# Fitting antibody loops to a charged helical surface of RelE

A helical surface that mixes acidic, basic and hydrophobic side chains sets a binder competing tasks. It must cover the nonpolar patches while giving each buried charge a partner to replace the water it loses. The target here, the bacterial addiction module toxin RelE, presents such a surface to an antibody Fv.

Target sequence: MTKVIYYITSSGDNPFDKFLDSLSEQQQRKILRILTNIKVYGLTTAIPHIKKLIGTPFWEIRILGQDNIRVFYAVLLKDSILVIHGFTKKSQKTPFREIKTAMDRLNDWLDK

Starting Fv: VH: EVQLVQSGAEVKKPGSSVKVSCKASGGTFRNYVTSWVRQAPGQGLEWMGGIIHIIGDINYAQKFQGRVTITADESTSTAYMELSSLRSEDTAVYYCARADKDFPYDLDSWGQGTLVTVSS VL: NFMLTQPHSVSESPGKTVTISCTRSSGNIGTHYVYWYQQRPGSAPTTVIYRNTERPSGVPDRFSGSIDSSSNSASLTISGLKTEDEADYYCQSGKLSPFIIVFGGGTKLTVL

This is the structural model for those sequences.
Amino acid sequence: MTKVIYYITSSGDNPFDKFLDSLSEQQQRKILRILTNIKVYGLTTAIPHIKKLIGTPFWEIRILGQDNIRVFYAVLLKDSILVIHGFTKKSQKTPFREIKTAMDRLNDWLDK
Amino acid sequence: EVQLVQSGAEVKKPGSSVKVSCKASGGTFRNYVTSWVRQAPGQGLEWMGGIIHIIGDINYAQKFQGRVTITADESTSTAYMELSSLRSEDTAVYYCARADKDFPYDLDSWGQGTLVTVSS
Amino acid sequence: NFMLTQPHSVSESPGKTVTISCTRSSGNIGTHYVYWYQQRPGSAPTTVIYRNTERPSGVPDRFSGSIDSSSNSASLTISGLKTEDEADYYCQSGKLSPFIIVFGGGTKLTVL
Repeated sequence: MTKVIYYITSSGDNPFDKFLDSLSEQQQRKILRILTNIKVYGLTTAIPHIKKLIGTPFWEIRILGQDNIRVFYAVLLKDSILVIHGFTKKSQKTPFREIKTAMDRLNDWLDK
Repeated sequence: EVQLVQSGAEVKKPGSSVKVSCKASGGTFRNYVTSWVRQAPGQGLEWMGGIIHIIGDINYAQKFQGRVTITADESTSTAYMELSSLRSEDTAVYYCARADKDFPYDLDSWGQGTLVTVSS
Repeated sequence: NFMLTQPHSVSESPGKTVTISCTRSSGNIGTHYVYWYQQRPGSAPTTVIYRNTERPSGVPDRFSGSIDSSSNSASLTISGLKTEDEADYYCQSGKLSPFIIVFGGGTKLTVL
């Protein structure tokens, strides 16, 4: 089993959960199904959905189909991943703002 | 086809604990979510918590955090709910309800209910 | 957490139409499915509407569900009221992450 950890702010907010709440029910289920399969069967079940972001510490989960949803995670020690940022991609290029948000959150996580 | 059969009614004293069982027949147990819902006499439905069996993920309603424990046994297809430090206001019918893991709040099957009476 | 608010009671004559409202206190009702349950005394609840608008097999088409995003509410509408419709009605919604379920306070429907 792979442990899936979510980034939590110092105030106790879960930004990824707030992102999910902004999506349709069907979109939320697609994302959560991928994360559940990762928990149960490991990252190899996510191979068609994942891509390494070169030059960053992040991997990207891509929700296949028309949704353009992306989820950034970092690999932690001992079969764990940190889910850090979700967004809807509006163009082919990943906006620098989304990478910056993920980097800020990772740095906050590491300072804890 | 899908049946949820709960343990029988119980009479308990204040300060004790109760453990209600919910045995499922039909389907593959790990593909489901079991929720626990109670209803005090003349009152509404109140979600207590639930378990996603395939990952063992358990969530409790804030009101019951610290007093409720939800467990499951896949080998017997049985879920359990234990409520501790019982008070008279815990007198209620306790239901289990089941959902497919892909639609976790689509409660499509309900147990018959278990009356728990807390009296001195 | 959020609450679902229903009127305590509604009443209407046989053959008429009644609407039971369900207002969500926070978050967007449109991004989380709403369910409706009927309950008669001494029995477990039964589903009359699932996933906002769908009827289970055996539920008459005079039962319908709707969502109003502008008021952040859902509605159960029962047309052609029959005396057998006299029951308590509960709405239900929740969040997928973290997984939680919330019921409305319930509405007693009286058919005069």

All structures and effects on binding described here come from calculation, with nothing measured experimentally. Residues are numbered sequentially along each chain, without an antibody numbering scheme.

Initially, CDR-L1 lies against target Asp21, Leu23, Glu25 and Gln28, while CDR-L3 reaches from target Asp17 to Leu32. CDR-H3 meets target Glu25, Arg29 and Arg33, and CDR-H2 touches target Lys39. Each mutant is built on and compared with the baseline, the best design so far.

## CDR-H3 and the light-chain loops

Heavy K101D + heavy Y105F + light L96A ranks far worse than the start. No reliable complex is predicted, so only the old contacts can guide us. Light Leu96 rests against target Glu25, Gln28 and Leu32, and alanine would probably leave a gap there. The charge reversal at heavy 101 and the hydroxyl removed near target Glu25 may also contribute.

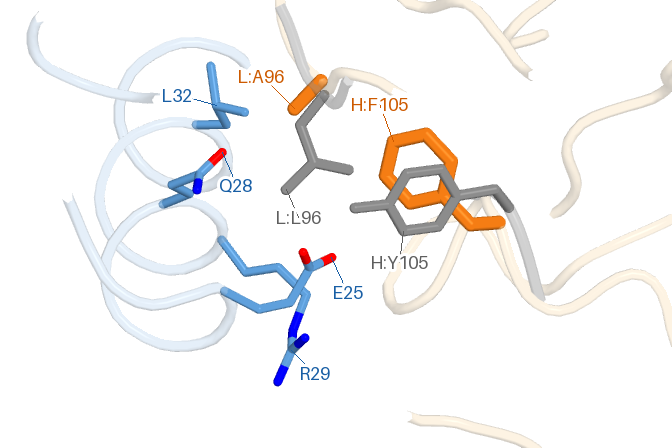
Light L96A and heavy Y105F, overlaid on the baseline pose, with old side chains gray, new ones orange, and target Glu25, Gln28, Arg29 and Leu32 blue. In every panel, a dashed line is a polar contact in that particular model; some don't hold up in repeat predictions, and the text doesn't count them.

Heavy K101F + light T31N + light S97R improves predicted binding and becomes the baseline. Heavy Lys101 has no steady partner, whereas phenylalanine lies against target Arg33 and Thr36. Light Asn31 adds a hydrogen bond to the backbone of target Leu23. Light Arg97 turns serine's hydrogen bond with target Asp17 into a salt bridge and extends the packing to target Tyr6 and Leu20. Any of these could account for the gain.

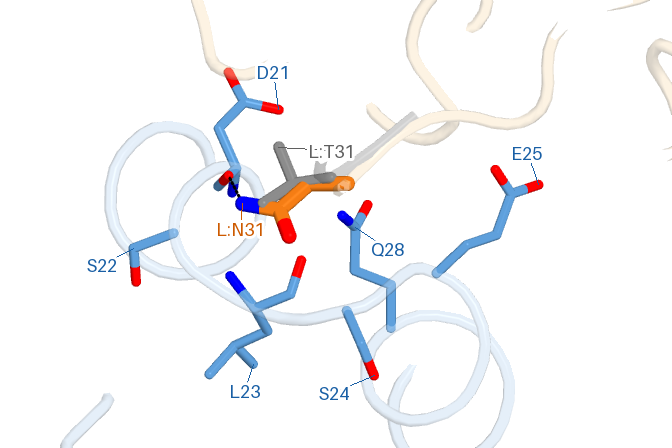
Light T31N beside the target stretch from Asp21 to Glu25, and Gln28.

Heavy F101R + light Y33F + light R97E is strongly disfavored by the calculation, which finds no convincing pose. Repulsion is a plausible cause, since the mutant would put arginine near target Arg33 and glutamate near target Asp17. The effect of losing the light Tyr33 hydroxyl cannot be separated out.

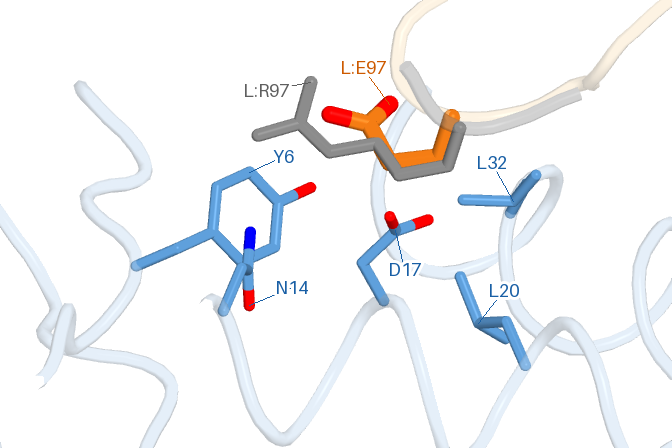
Light R97E near target Tyr6, Asp17, Leu20 and Leu32.

## The light chain around target Glu25 and Leu32

Light L96Y outperforms the baseline in silico and is carried forward. Tyrosine preserves leucine's contacts with target Glu25, Gln28 and Leu32, reaches target Arg29, and hydrogen-bonds to Glu25. A ring with a polar tip appears to suit this partly charged surface. The gain comes even though the salt bridge from light Lys95 to target Asp21 disappears, along with backbone hydrogen bonds from heavy Asp102 and light Tyr33.

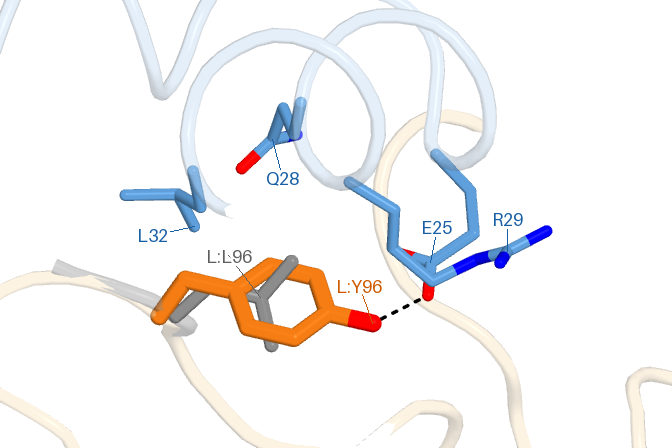
Light L96Y among target Glu25, Gln28, Arg29 and Leu32.

With light R97S, predicted binding is reduced. Serine still hydrogen-bonds to target Asp17, but gives up the salt bridge and the contact with target Tyr6, Leu20 and Leu32. This single substitution suggests that the position benefits from a side chain large enough to cover the hydrophobic patch while engaging the acid.

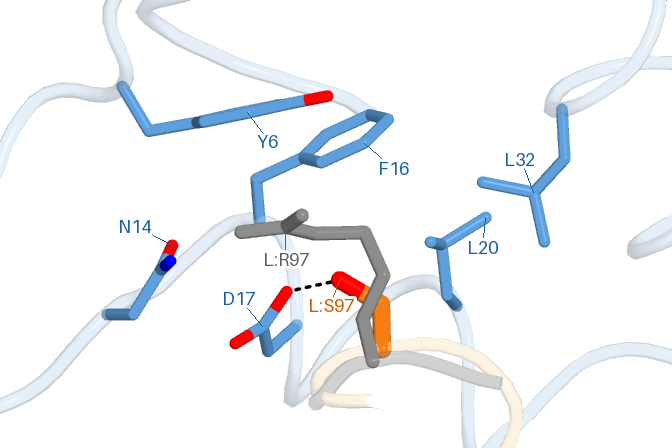
Light R97S with target Tyr6, Asp17, Leu20 and Leu32.

Light Y33K is predicted to diminish binding sharply. Tyrosine lies against target Glu25, so lysine might seem an attractive partner, yet the mutant cannot be placed with confidence. The ring probably supplies packing or loop support that a flexible, charged chain cannot.

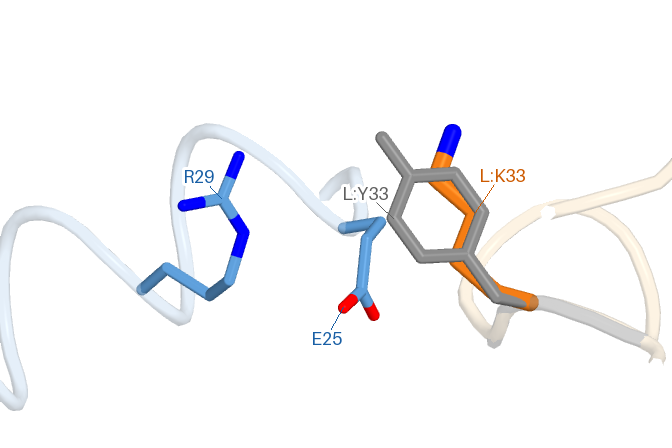
Light Y33K, superimposed on the baseline pose, near target Glu25 and Arg29.

Light N31H + light Y96L ranks worse. Light His31 touches target Ser22 but loses asparagine's hydrogen bond to that residue's backbone, and light Leu96 lacks tyrosine's hydrogen bond to target Glu25. Nearby, the light Lys95 salt bridge and light Tyr33 backbone bond return, while light His32 lets go of target Asp21. Undoing the favorable tyrosine could explain the decline, though this pair does not isolate it.

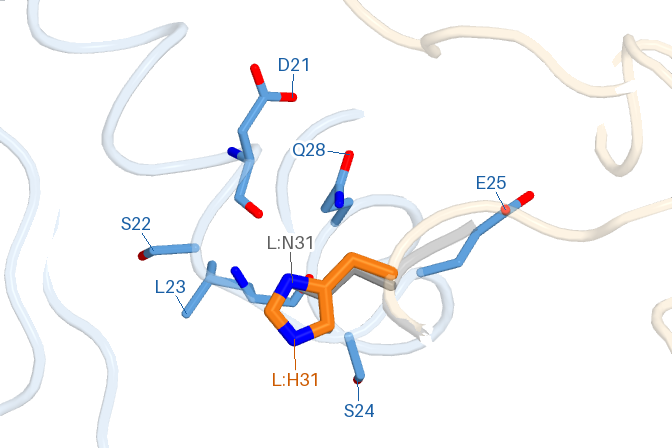
Light N31H alongside target Asp21, Ser22, Leu23 and Gln28.

Heavy Y105L + light H32N + light Y96L is favored by the calculation, and all three substitutions enter the baseline. Where light His32 hydrogen-bonds to target Asp21, asparagine bonds to target Glu25 and Gln28. The backbones of light Asn31 and Tyr33 also engage Glu25, and that of heavy Asp102 regains target Arg29. This network may compensate for the loss of light Tyr96. Heavy 105 only grazes target Glu25 before and after, but a contribution from it cannot be excluded.

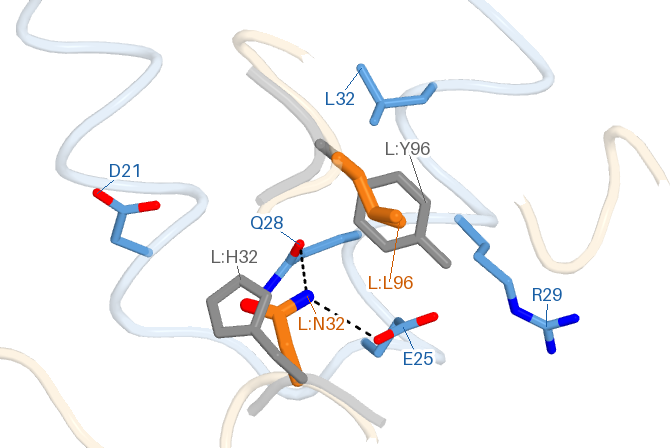
Light Y96L and H32N with target Asp21, Glu25, Gln28, Arg29 and Leu32.

## CDR-L1 and the flanking contacts

Light N31Y + light Y33K + light K95D underperforms by a wide margin in silico, leaving no trustworthy pose. It includes the lysine at light 33 that is disfavored alone. It also replaces light Lys95, the salt-bridge partner of target Asp21, with an acid likely to repel it. Little can be concluded about tyrosine at light 31.

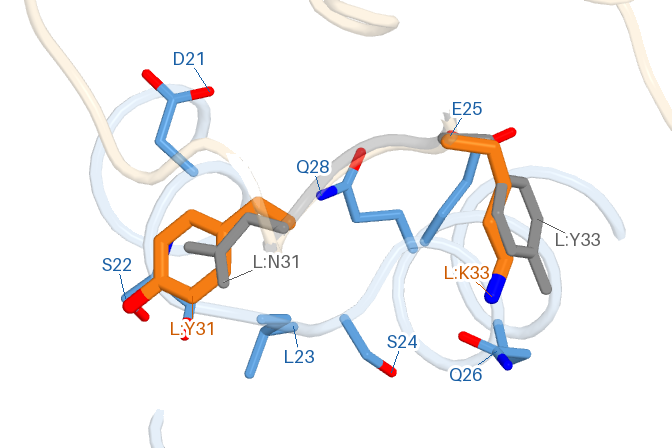
Light N31Y and Y33K, laid over the baseline pose, beside target Asp21 through Gln26, and Gln28.

Predicted binding falls with heavy I54Q + heavy I55Y + light R97K. Heavy 54 stays at the margin, while heavy Tyr55 keeps target Thr36 but trades Lys39 for Val40. Light Lys97 preserves the salt bridge to target Asp17 and most of arginine's packing. Elsewhere, heavy Phe101 loses target Thr36, and light Asn31 loses target Leu23 and Gln28. Such scattered losses suggest a shift in how the Fv sits, perhaps originating in CDR-H2.

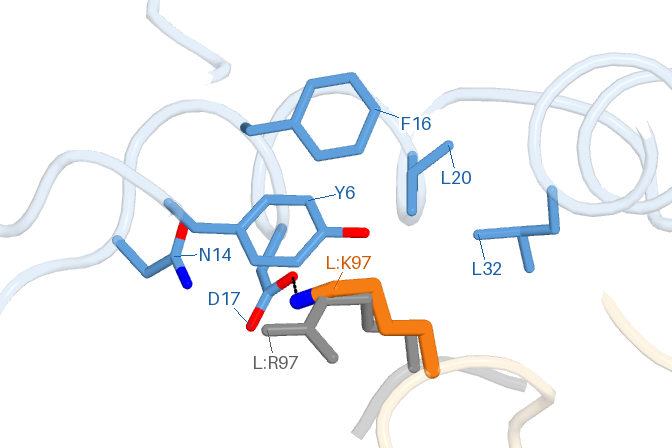
Light R97K facing target Tyr6, Asp17, Leu20 and Leu32.

Light N31H alone leaves predicted binding essentially unchanged, so the baseline stands. Histidine retains asparagine's contacts, touches target Ser22 and adds a hydrogen bond to the backbone of target Asp21. Extra contacts need not raise a design's rank.

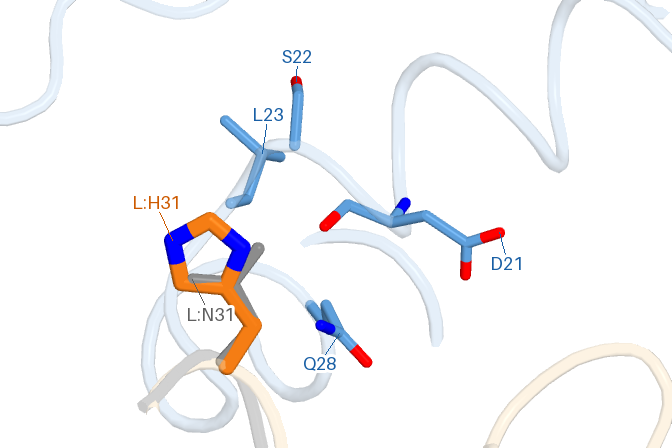
Light N31H next to target Asp21, Ser22, Leu23 and Gln28.

Heavy F101W + light Y33F + light R97K ranks about level with the baseline and is not kept. Tryptophan covers target Arg33 as well as Thr36, and lysine again pairs with target Asp17. Phenylalanine loses tyrosine's hydrogen bond to target Gln26 but holds its contacts with Glu25. Heavy Asp102 gains a salt bridge to target Arg29, while light Asn31 slips off target Leu23. These conservative substitutions seem tolerated, although gains and losses may cancel.

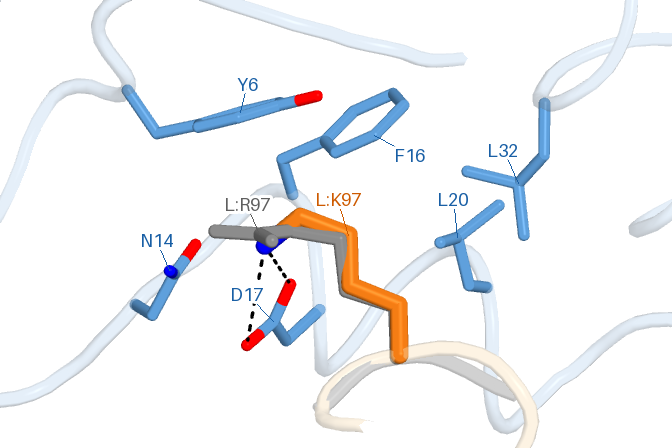
Light R97K amid target Tyr6, Phe16, Asp17, Leu20 and Leu32.

## CDR-L3 and the target's aspartates

Light K95E + light L96S ranks far worse, with no dependable model of the complex. Glutamate would face the like charge of target Asp21, and serine is probably too small and polar to replace leucine against target Glu25, Arg29 and Leu32. Either or both could be responsible.

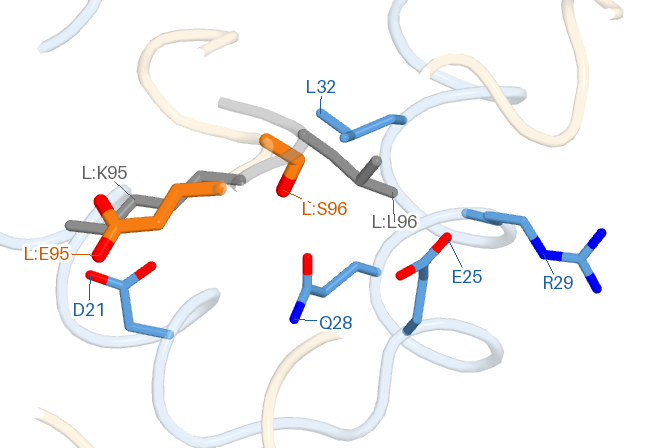
Light L96S and K95E, mapped onto the baseline pose, near target Asp21, Glu25, Gln28, Arg29 and Leu32.

Light N31H + light R97H is predicted to boost binding and becomes the baseline. Light His31 makes the same contacts as in the neutral single mutant, which points to light His97, alone or in concert with it. His97 still covers target Tyr6, Leu20 and Leu32, but meets target Asp17 through a hydrogen bond instead of a salt bridge. A compact polar ring may be less costly to bury here than arginine, though the contacts alone do not explain the advantage.

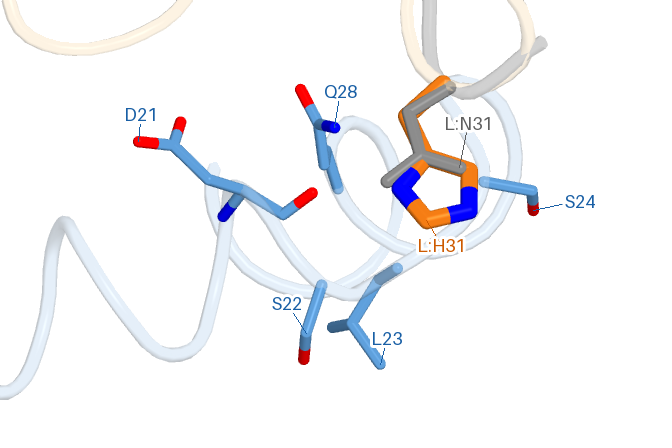
Light N31H against target Asp21 through Ser24, and Gln28.

The calculation heavily disfavors heavy D57T + light L96A + light P98K and settles on no clear pose. Threonine cannot keep the salt bridge between heavy Asp57 and target Lys39, and alanine removes most of the light Leu96 side chain. Light Pro98 only brushes target Asp17 but may help shape the loop. The individual effects remain unresolved.

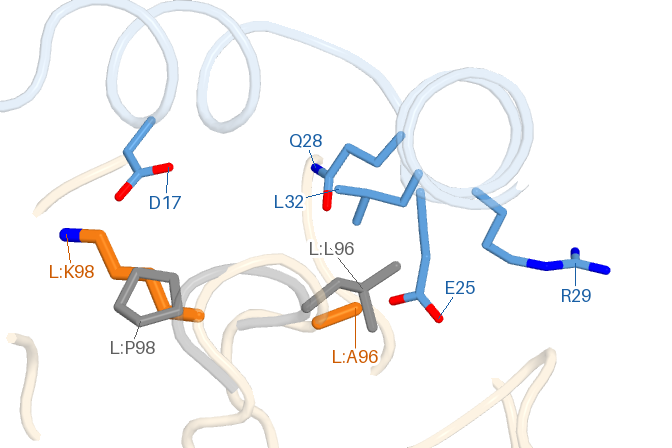
Light L96A and P98K, set on the baseline pose, with target Asp17, Glu25, Gln28, Arg29 and Leu32.

## The whole interface

The best design of the series ranks far better than the start and differs from it by heavy K101F + heavy Y105L + light T31H + light H32N + light S97H. Its interface is predicted with confidence.

Final Fv: VH: EVQLVQSGAEVKKPGSSVKVSCKASGGTFRNYVTSWVRQAPGQGLEWMGGIIHIIGDINYAQKFQGRVTITADESTSTAYMELSSLRSEDTAVYYCARADFDFPLDLDSWGQGTLVTVSS VL: NFMLTQPHSVSESPGKTVTISCTRSSGNIGHNYVYWYQQRPGSAPTTVIYRNTERPSGVPDRFSGSIDSSSNSASLTISGLKTEDEADYYCQSGKLHPFIIVFGGGTKLTVL

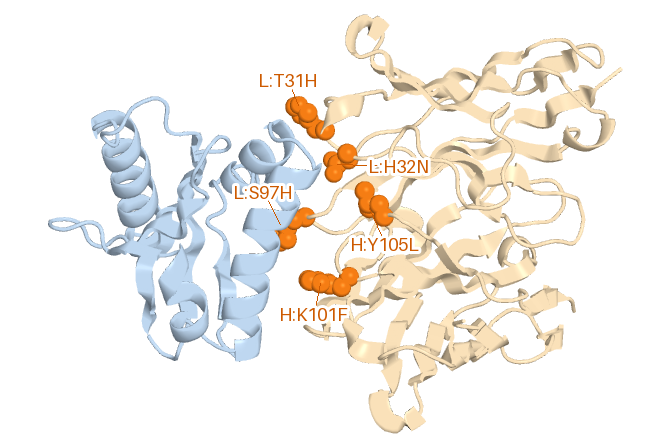
The whole final complex, with the target pale blue, the binder pale orange and side chains that differ from the start as orange spheres.

The predictions favor a light chain that covers the target's hydrophobic residues while offering polar partners to the neighboring acids. Light 97 does best with a sizeable hydrogen-bond donor spanning target Tyr6, Asp17, Leu20 and Leu32: arginine outranks serine, and histidine outranks arginine alongside light His31. Light 96 calls for bulk, from leucine or tyrosine, and light 33 for an aromatic ring against target Glu25. Asparagine or histidine at light 31 and asparagine at light 32 supply hydrogen bonds around target Glu25 and Gln28.

On the heavy chain, the favored design places an aromatic residue at 101 against target Thr36, Asp102 opposite target Arg33, Phe103 on target Arg29, and Ile55 and Asp57 by target Lys39. None of these is tested alone.

The clearest substitution to avoid is lysine at light 33. Small residues at light 96, acids at light 95 or 97, and aspartate or arginine at heavy 101 also accompany large losses in predicted binding, though always in combination with other substitutions.